# Minibinder mutations at the PemK interface

Target, the growth inhibitor PemK from Pseudomonadota: MTVRGDLVTVSLQGDYGKPRPALIIQSNLLAELESVIVCPITSELRNALFRITIEPDLSNGLQALSQVMADKIATIPRAKIGKTFGRIDDERMRAVERALVLVTGIA

Starting binder, 73 residues: DEDFPFPPEDFAKMAAMLAKLARELLDLAAGRPPPPSGLSPDERFRQFLEVAIAFYFYTQQALGLDPERFRDQ

The predicted pose of the binder on its target:
């Protein structure tokens, strides 16, 4: 089962299956589905409306200054989710949620 | 059909959950109490948005409208 706000590793197509960090966006009401919506996380930092910067700490388990890429939100199979290594704090999660609303307005 | 990239049951479950949450919000707006849940009206609306956003992006991806969103970091 997924938990919204968890930071997990995911296997991405086209990247030889190298694990990448991602944020679980999937509603806990949908936690048992085989399809899981996530936002990827990167350490290649950029200034953008759709990126939320997270400083590494013990709770989130990140190893470097990172950004959640709300504009890269995607649904993946549950089987591509590996380990949970941390959680996002509430303030950063709300910033991600606000960015997701902006991303829907662009489509 | 096997052309759909994810199980059709997941799509149906998301759609059903969205419809249920929308009906509960409409009942609140009309002054009719929804089933008890312990959630405030704001919390119900937030849950609706969480499911609606998931449904939006799931549908876009399933239809191939934005297939590159998650590629390459």
């Amino acid at each position: 089962m997924t938990v919204r706000g968890d930071l997990v590793t995911v296997s991405l197509q086209g990247d030889y299956g190298k694990p990448r960090p991602a944020l679980i966006i999937q509603s806990n009401l949908l936690a048992e589905l085989e399809s899981v919506i996530v936002c990827p996380i990167t350490s290649e930092l950029r200034n953008a409306l759709f990126r939320i910067t997270i400083e590494p700490d013990l709770s989130n388990g990140l190893q470097a200054l990172s950004q959640v890429m709300a504009d890269k939100i995607a649904t993946i199979p549950r089987a591509k989710i590996g380990k949970t290594f941390g959680r996002i704090d509430d303030e950063r999660m709300r910033a991600v949620e606000r960015a997701l609303v902006l991303v829907t307005g662009i489509a | 059909d096997e052309d759909f990239p994810f199980p059709p049951e997941d799509f149906a479950k998301m759609a059903a959950m969205l419809a249920k949450l929308a009906r509960e919000l409409l009942d609140l707006a009309a002054g009719r109490p929804p089933p008890p849940s312990g959630l405030s009206p704001d919390e119900r609306f937030r849950q609706f948005l969480e499911v609606a956003i998931a449904f939006y992006f799931y549908t876009q991806q399933a239809l191939g409208l934005d297939p590159e969103r998650f590629r390459d970091q």

The site on PemK combines a hydrophobic surface (Leu29, Leu30, Leu33, Ile37, Ile73, Val103, Ile106) with polar groups such as Arg4, Glu34, Ser35 and Thr75. The binder meets it with two helices and the loops at either end. All structures here are modelled, so every effect on binding is a prediction.

Each candidate is made from the reference, the best design so far, and compared with it. Mutations are always in the binder.

## Helix 2 and the terminal loops

E50V+Y56E replaces Glu50, which forms a salt bridge with PemK's Arg4, and Tyr56, which rests on its Thr104. The predicted effect on binding is a large reduction. No reliable complex emerges. Losing the charge pair or exchanging an aromatic ring for a carboxylate could each be responsible.

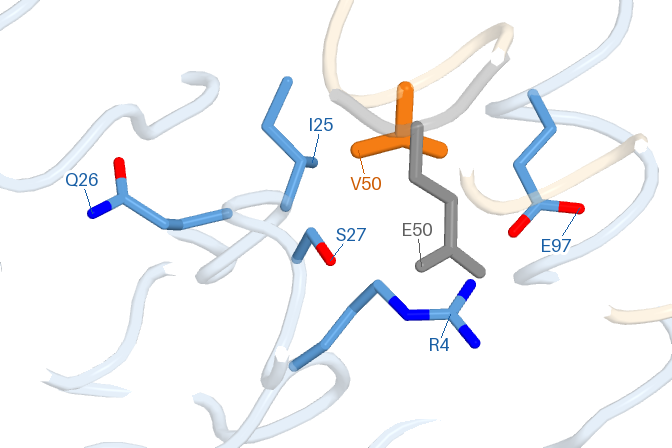
E50V near PemK's Arg4 and Glu97, with the old side chain gray, the new one orange and target residues blue, as in all close-ups. Throughout, dashed lines are the polar contacts of just the one model drawn; the text follows the consensus of the predictions, so the two can differ.

V51G+F57M alters Val51, which touches target Leu30, and Phe57, which lies against target Ile37, Ile73, Val103 and Thr104. The predicted outcome is a large loss of affinity. The binder has no dependable placement. Glycine removes a hydrophobic contact and may loosen the helix, though methionine could share the blame.

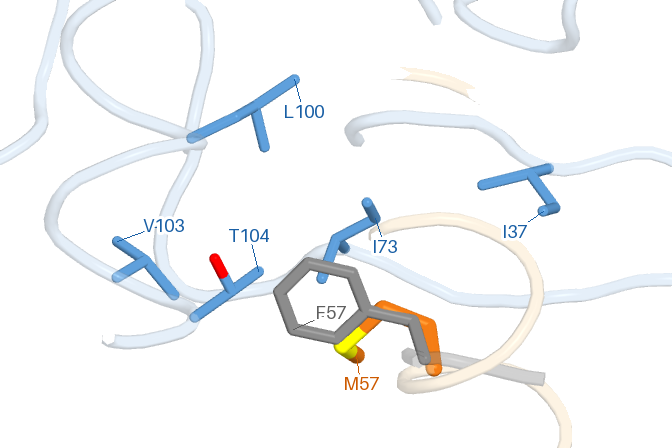
F57M among target Ile37, Ile73, Val103 and Thr104.

F6Q+F70M removes two loop aromatics: Phe6, on PemK's Ser35, Thr75 and Ile76, and Phe70, on its Leu12, Pro40, Ala74 and Ile76. The binder is expected to bind about as tightly. Gln6 only grazes Ser35 and Met70 finds no stable partner, suggesting that the original loop contacts contribute little.

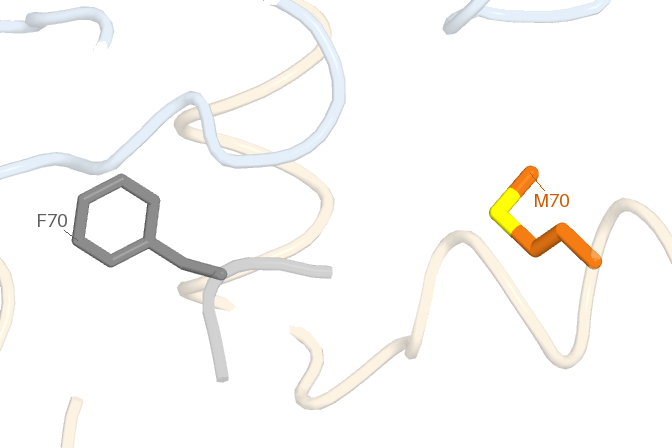
F70M, with the old binder overlaid on the new pose and no target residue close enough to draw.

Y56W+Q73Y enlarges the ring on target Thr104 and replaces Gln73, which has no lasting contact. When you put both into the binder, predicted affinity holds. Trp56 keeps Thr104, and Tyr73 reaches PemK's Leu12, Pro40, Met69 and Lys72. Extra contact at the flexible chain end apparently buys little.

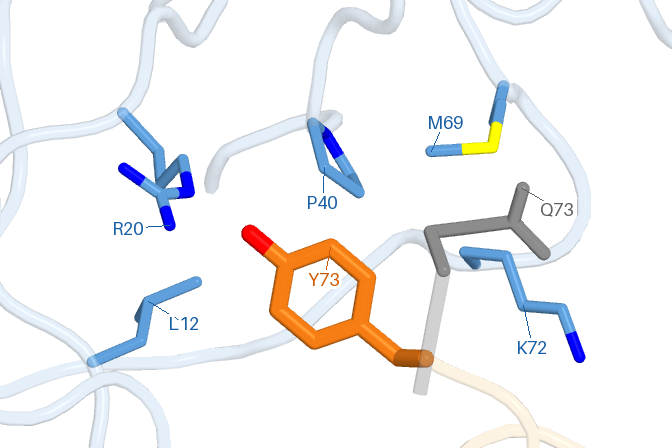
Q73Y by target Leu12, Pro40, Met69 and Lys72, with the old binder overlaid on the new pose.

V51R+Q73N changes the valine on target Leu30 and the uninvolved terminal glutamine. The modelled effect is a large reduction in binding. No credible pose forms, probably because a long, charged arginine suits this hydrophobic spot poorly.

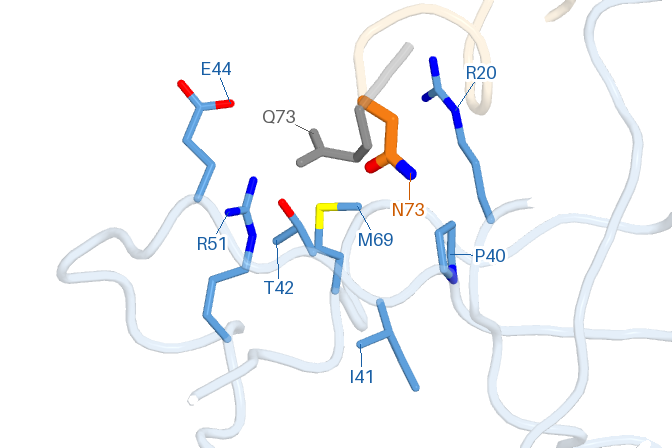
Q73N near target Arg20, Pro40 and Met69.

E50K+A54T reverses the charge facing PemK's Arg4 and replaces Ala54, which sits on its Ile37. The predicted outcome is a severe loss of affinity. The model cannot place the binder with confidence. Lysine would repel Arg4, and threonine brings a hydroxyl to a nonpolar contact.

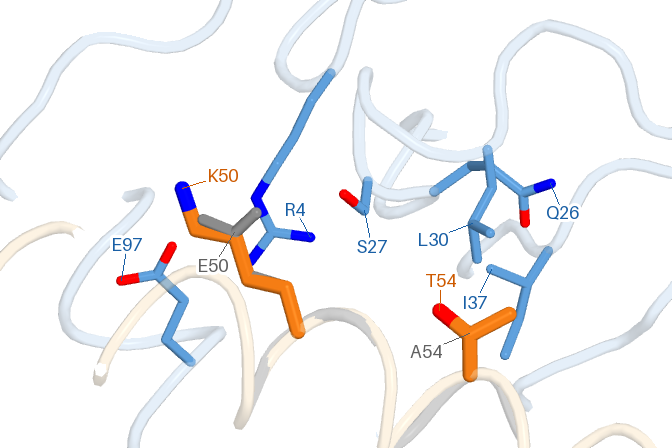
E50K and A54T with target Arg4, Leu30, Ile37 and Glu97.

F57V+R71A shrinks the phenylalanine on target Ile37, Ile73, Val103 and Thr104, and removes an arginine with no stable contact. The binder is expected to bind more tightly, and this candidate becomes the reference. Val57 touches target Ile37, Ile73 and Ala74, while Ala71 brushes target Asp71. The pose shifts, bringing binder Ile53 onto PemK's Ile106. A compact side chain at 57 may let the helix seat better, although neither mutation is tested alone.

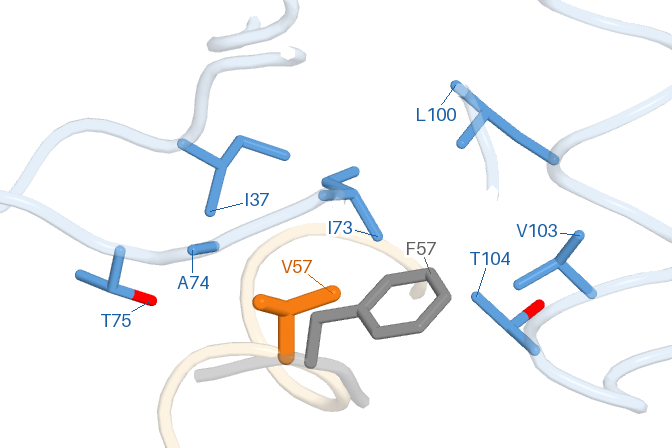
F57V among target Ile37, Ile73, Ala74 and Val103.

Q61V+F70I replaces Gln61, which hydrogen-bonds to the backbone of target Thr75, and Phe70, which now rests on target Val103. With both in place, predicted affinity falls. Val61 hardly reaches Thr75 and Ile70 has no steady partner. The binder moves, gaining a salt bridge from Lys13 to target Glu32 but losing the bonds from Asp10 to target Ser35. Valine cannot supply glutamine's hydrogen bond, a likely part of the cost.

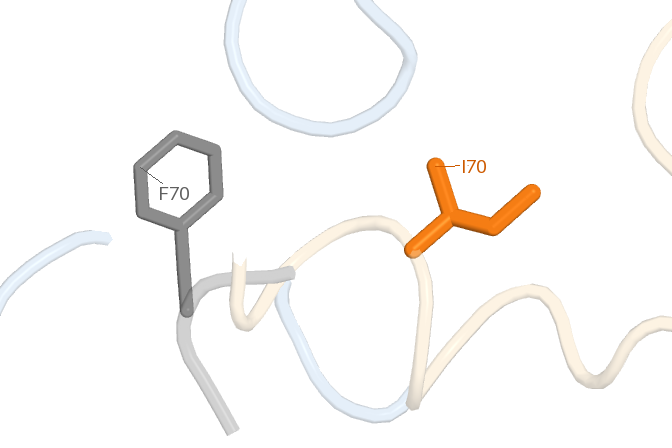
F70I, with the old binder overlaid on the new pose and no target residue within drawing range.

## Helix 1 and the edges of the site

M17L+R46D changes Met17, on PemK's Leu29 and Leu30, and Arg46, which skims its Arg94. The predicted effect on binding is neutral. Leu17 keeps both leucine contacts, as befits a similar hydrophobic residue. Asp46 makes no lasting contact, so the charge reversal yields no salt bridge.

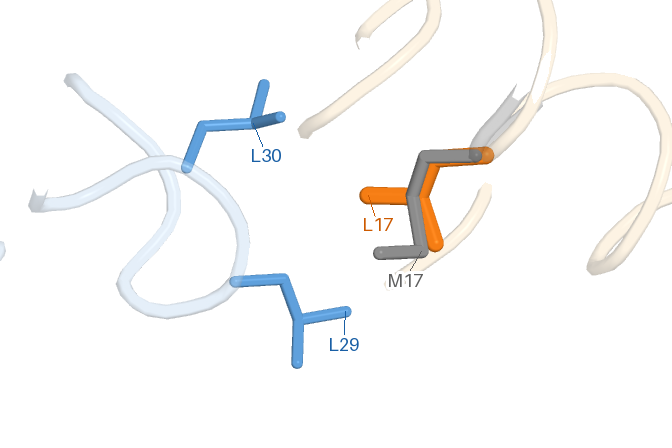
M17L against target Leu29 and Leu30.

D10L+R46W changes that same arginine along with Asp10, which touches target Leu33 and hydrogen-bonds to the backbone of Glu34 and Ser35 and to the Ser35 side chain. The predicted outcome is a large loss of affinity. Leu10 keeps only Leu33. Trp46 lies on PemK's Arg94, Glu97 and Arg98, but the pose shifts and binder Met17 and Val51 leave target Leu30. The lost hydrogen bonds probably help hold helix 1 in position.

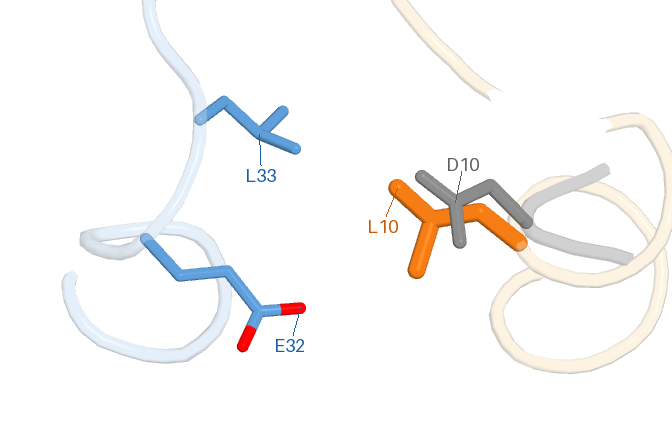
D10L by target Glu32 and Leu33, with the old binder overlaid on the new pose.

L49V+F70L shortens Leu49, in faint contact with target Ile106, and replaces the ring on target Val103. The binder is expected to bind about as tightly. Val49 loses steady contact and Leu70 only brushes PemK's Lys72 and Ala74, so neither original side chain seems essential.

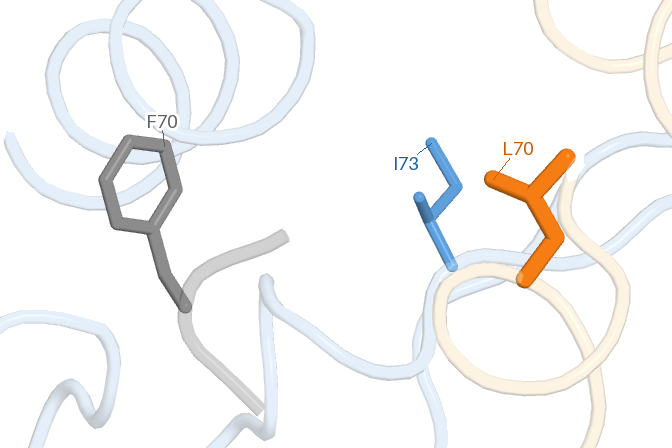
F70L near target Ile73, with the old binder overlaid on the new pose.

E2P+E68A removes two loop glutamates, neither in stable contact with PemK. When you put this pair into the binder, predicted affinity rises, making it the new reference. Pro2 remains uninvolved, while Ala68 settles against target Asp71. Removing a negative charge near that aspartate may relieve repulsion, though proline could also contribute.

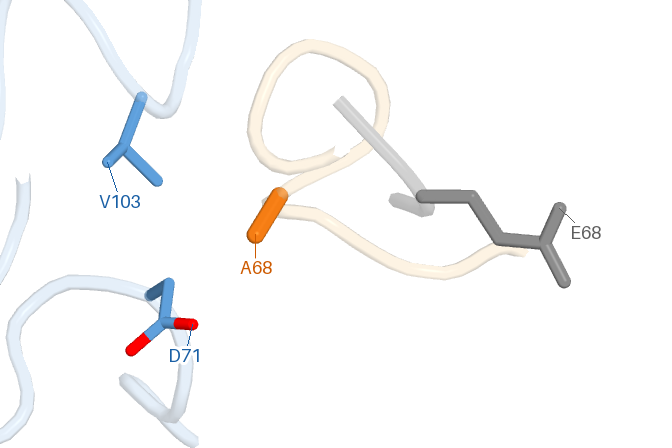
E68A with target Asp71 and Val103, the old binder overlaid on the new pose.

P7N+M17V replaces Pro7, which grazes target Glu34 and Ser35, and the methionine on target Leu29 and Leu30. The predicted effect on binding is an improvement, and both mutations join the reference. Asn7 and Val17 keep their predecessors' partners, while binder Asp10 gains packing on target Glu34 and Tyr58 on target Thr75. A slightly closer fit is plausible, but the contacts do not show which mutation helps.

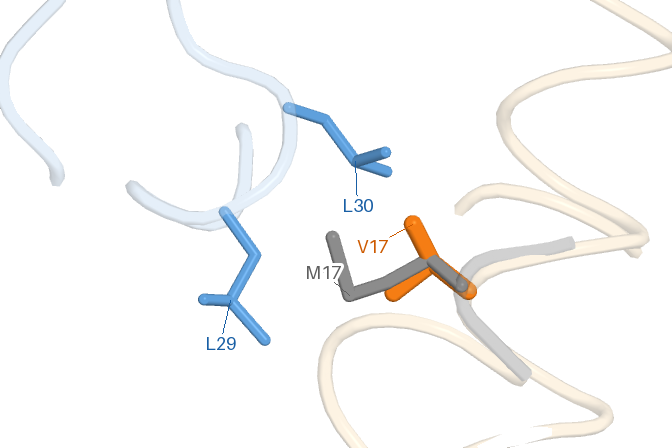
M17V against target Leu29 and Leu30.

## Around Leu30, Ile37 and PemK's C-terminus

A54V+R69E enlarges the alanine on target Ile37 and replaces Arg69, whose backbone hydrogen-bonds to that of target Val103. The prediction is essentially no change in affinity. Val54 adds PemK's Gln26 and Leu30, but binder Met14 and Val51 lose Leu30, and Glu69 only skims Val103. Gains and losses appear to cancel.

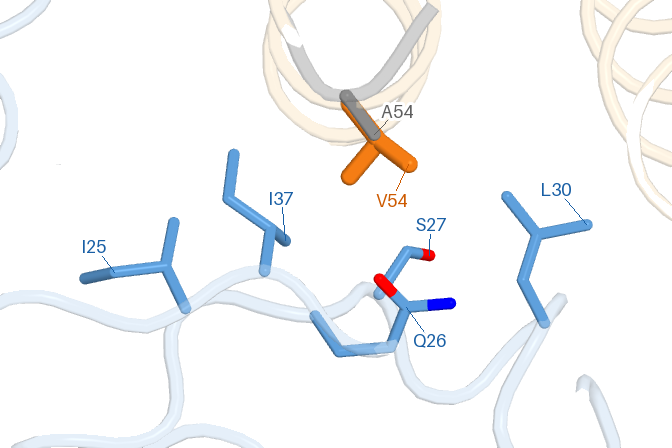
A54V among target Gln26, Leu30 and Ile37.

N7R+A52I enlarges two marginal residues: Asn7, beside target Glu34 and Ser35, and Ala52, beside target Ile106. The binder is expected to bind less tightly. Arg7 lies against Glu34 without a salt bridge, and Ile52 still hardly reaches Ile106. Binder Arg46 pairs with target Glu97, but Val51 and Ala54 lose target Leu30 and Ile37, suggesting that peripheral gains cannot replace central packing.

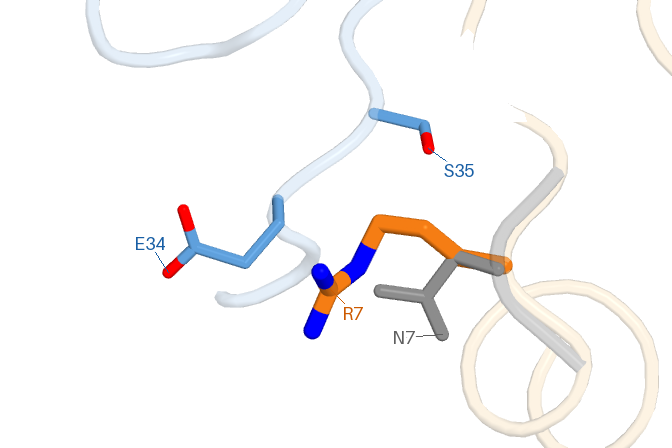
N7R beside target Glu34 and Ser35.

D10Y+L49M replaces the aspartate bonded to PemK's Glu34 and Ser35, and the leucine grazing its Ile106. With both in the binder, predicted affinity falls. Tyr10 covers target Leu33, Glu34 and Ser35 but keeps only the hydrogen bond to the Glu34 backbone. Met49 brushes target Val101 and Ile106. Binder Val51 and Ala54 again lose their partners, perhaps because the bulky ring displaces the binder.

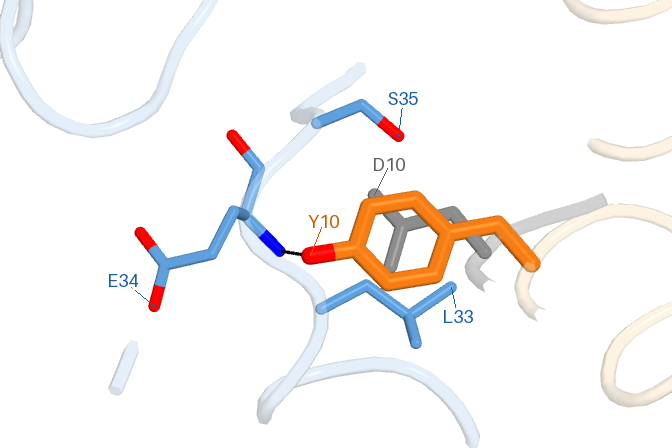
D10Y with target Leu33, Glu34 and Ser35.

A54G+Y56R changes the alanine on target Ile37 and the tyrosine on target Thr104 and Ile106. The modelled effect on binding is a reduction. Arg56 keeps both partners and adds a hydrogen bond to the Thr104 backbone. Gly54 scarcely reaches Ile37, however, and binder Val51 and Val57 lose target Leu30 and Ile37. The missing methyl group and a less stable helix are plausible causes.

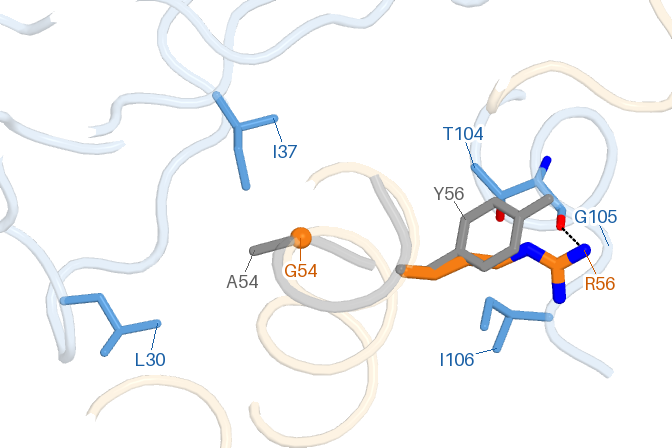
Y56R and A54G with target Leu30, Ile37, Thr104 and Ile106.

## The final design and what PemK favors

The best design carries E2P+P7N+M17V+F57V+E68A+R71A. It is predicted to bind far better than the starting binder, with a confidently modelled interface.

Final sequence: DPDFPFNPEDFAKMAAVLAKLARELLDLAAGRPPPPSGLSPDERFRQFLEVAIAFYVYTQQALGLDPARFADQ

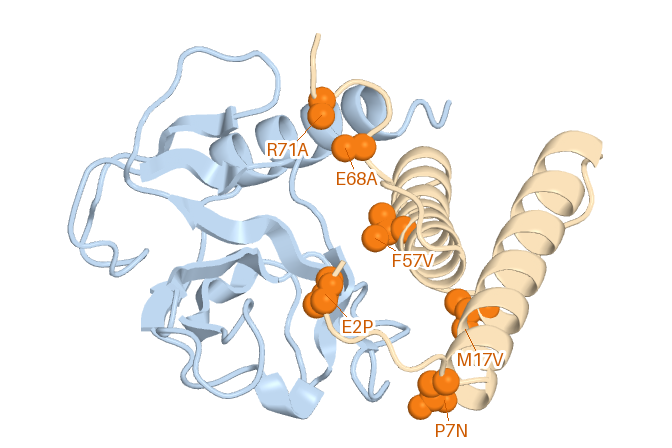
The final complex, with PemK pale blue, the binder pale orange and side chains that differ from the start as orange spheres.

The predictions favor a center of modest hydrophobic side chains: binder Met14, Val17 and Val51 on PemK's Leu29 and Leu30, alanine or valine at 54 on its Ile37, and Val57 against its Ile37, Ile73 and Ala74. Binder Ile53 and an aromatic residue at 56 cover the target's C-terminal end.

Around that center, they favor specific polar partners: binder Asp10 for target Glu34 and Ser35, Glu50 for Arg4, and Gln61 for Thr75. Alanines at binder positions 68 and 71 suit the space beside target Asp71, while the side chain at 70 tolerates substitution.

Because mutations come in pairs, these assignments are inferences. The predictions argue against glycine at 51 or 54, a charge at 51, replacing the polar anchors, and bulk that gains edge contacts at the expense of packing on PemK's Leu30 and Ile37.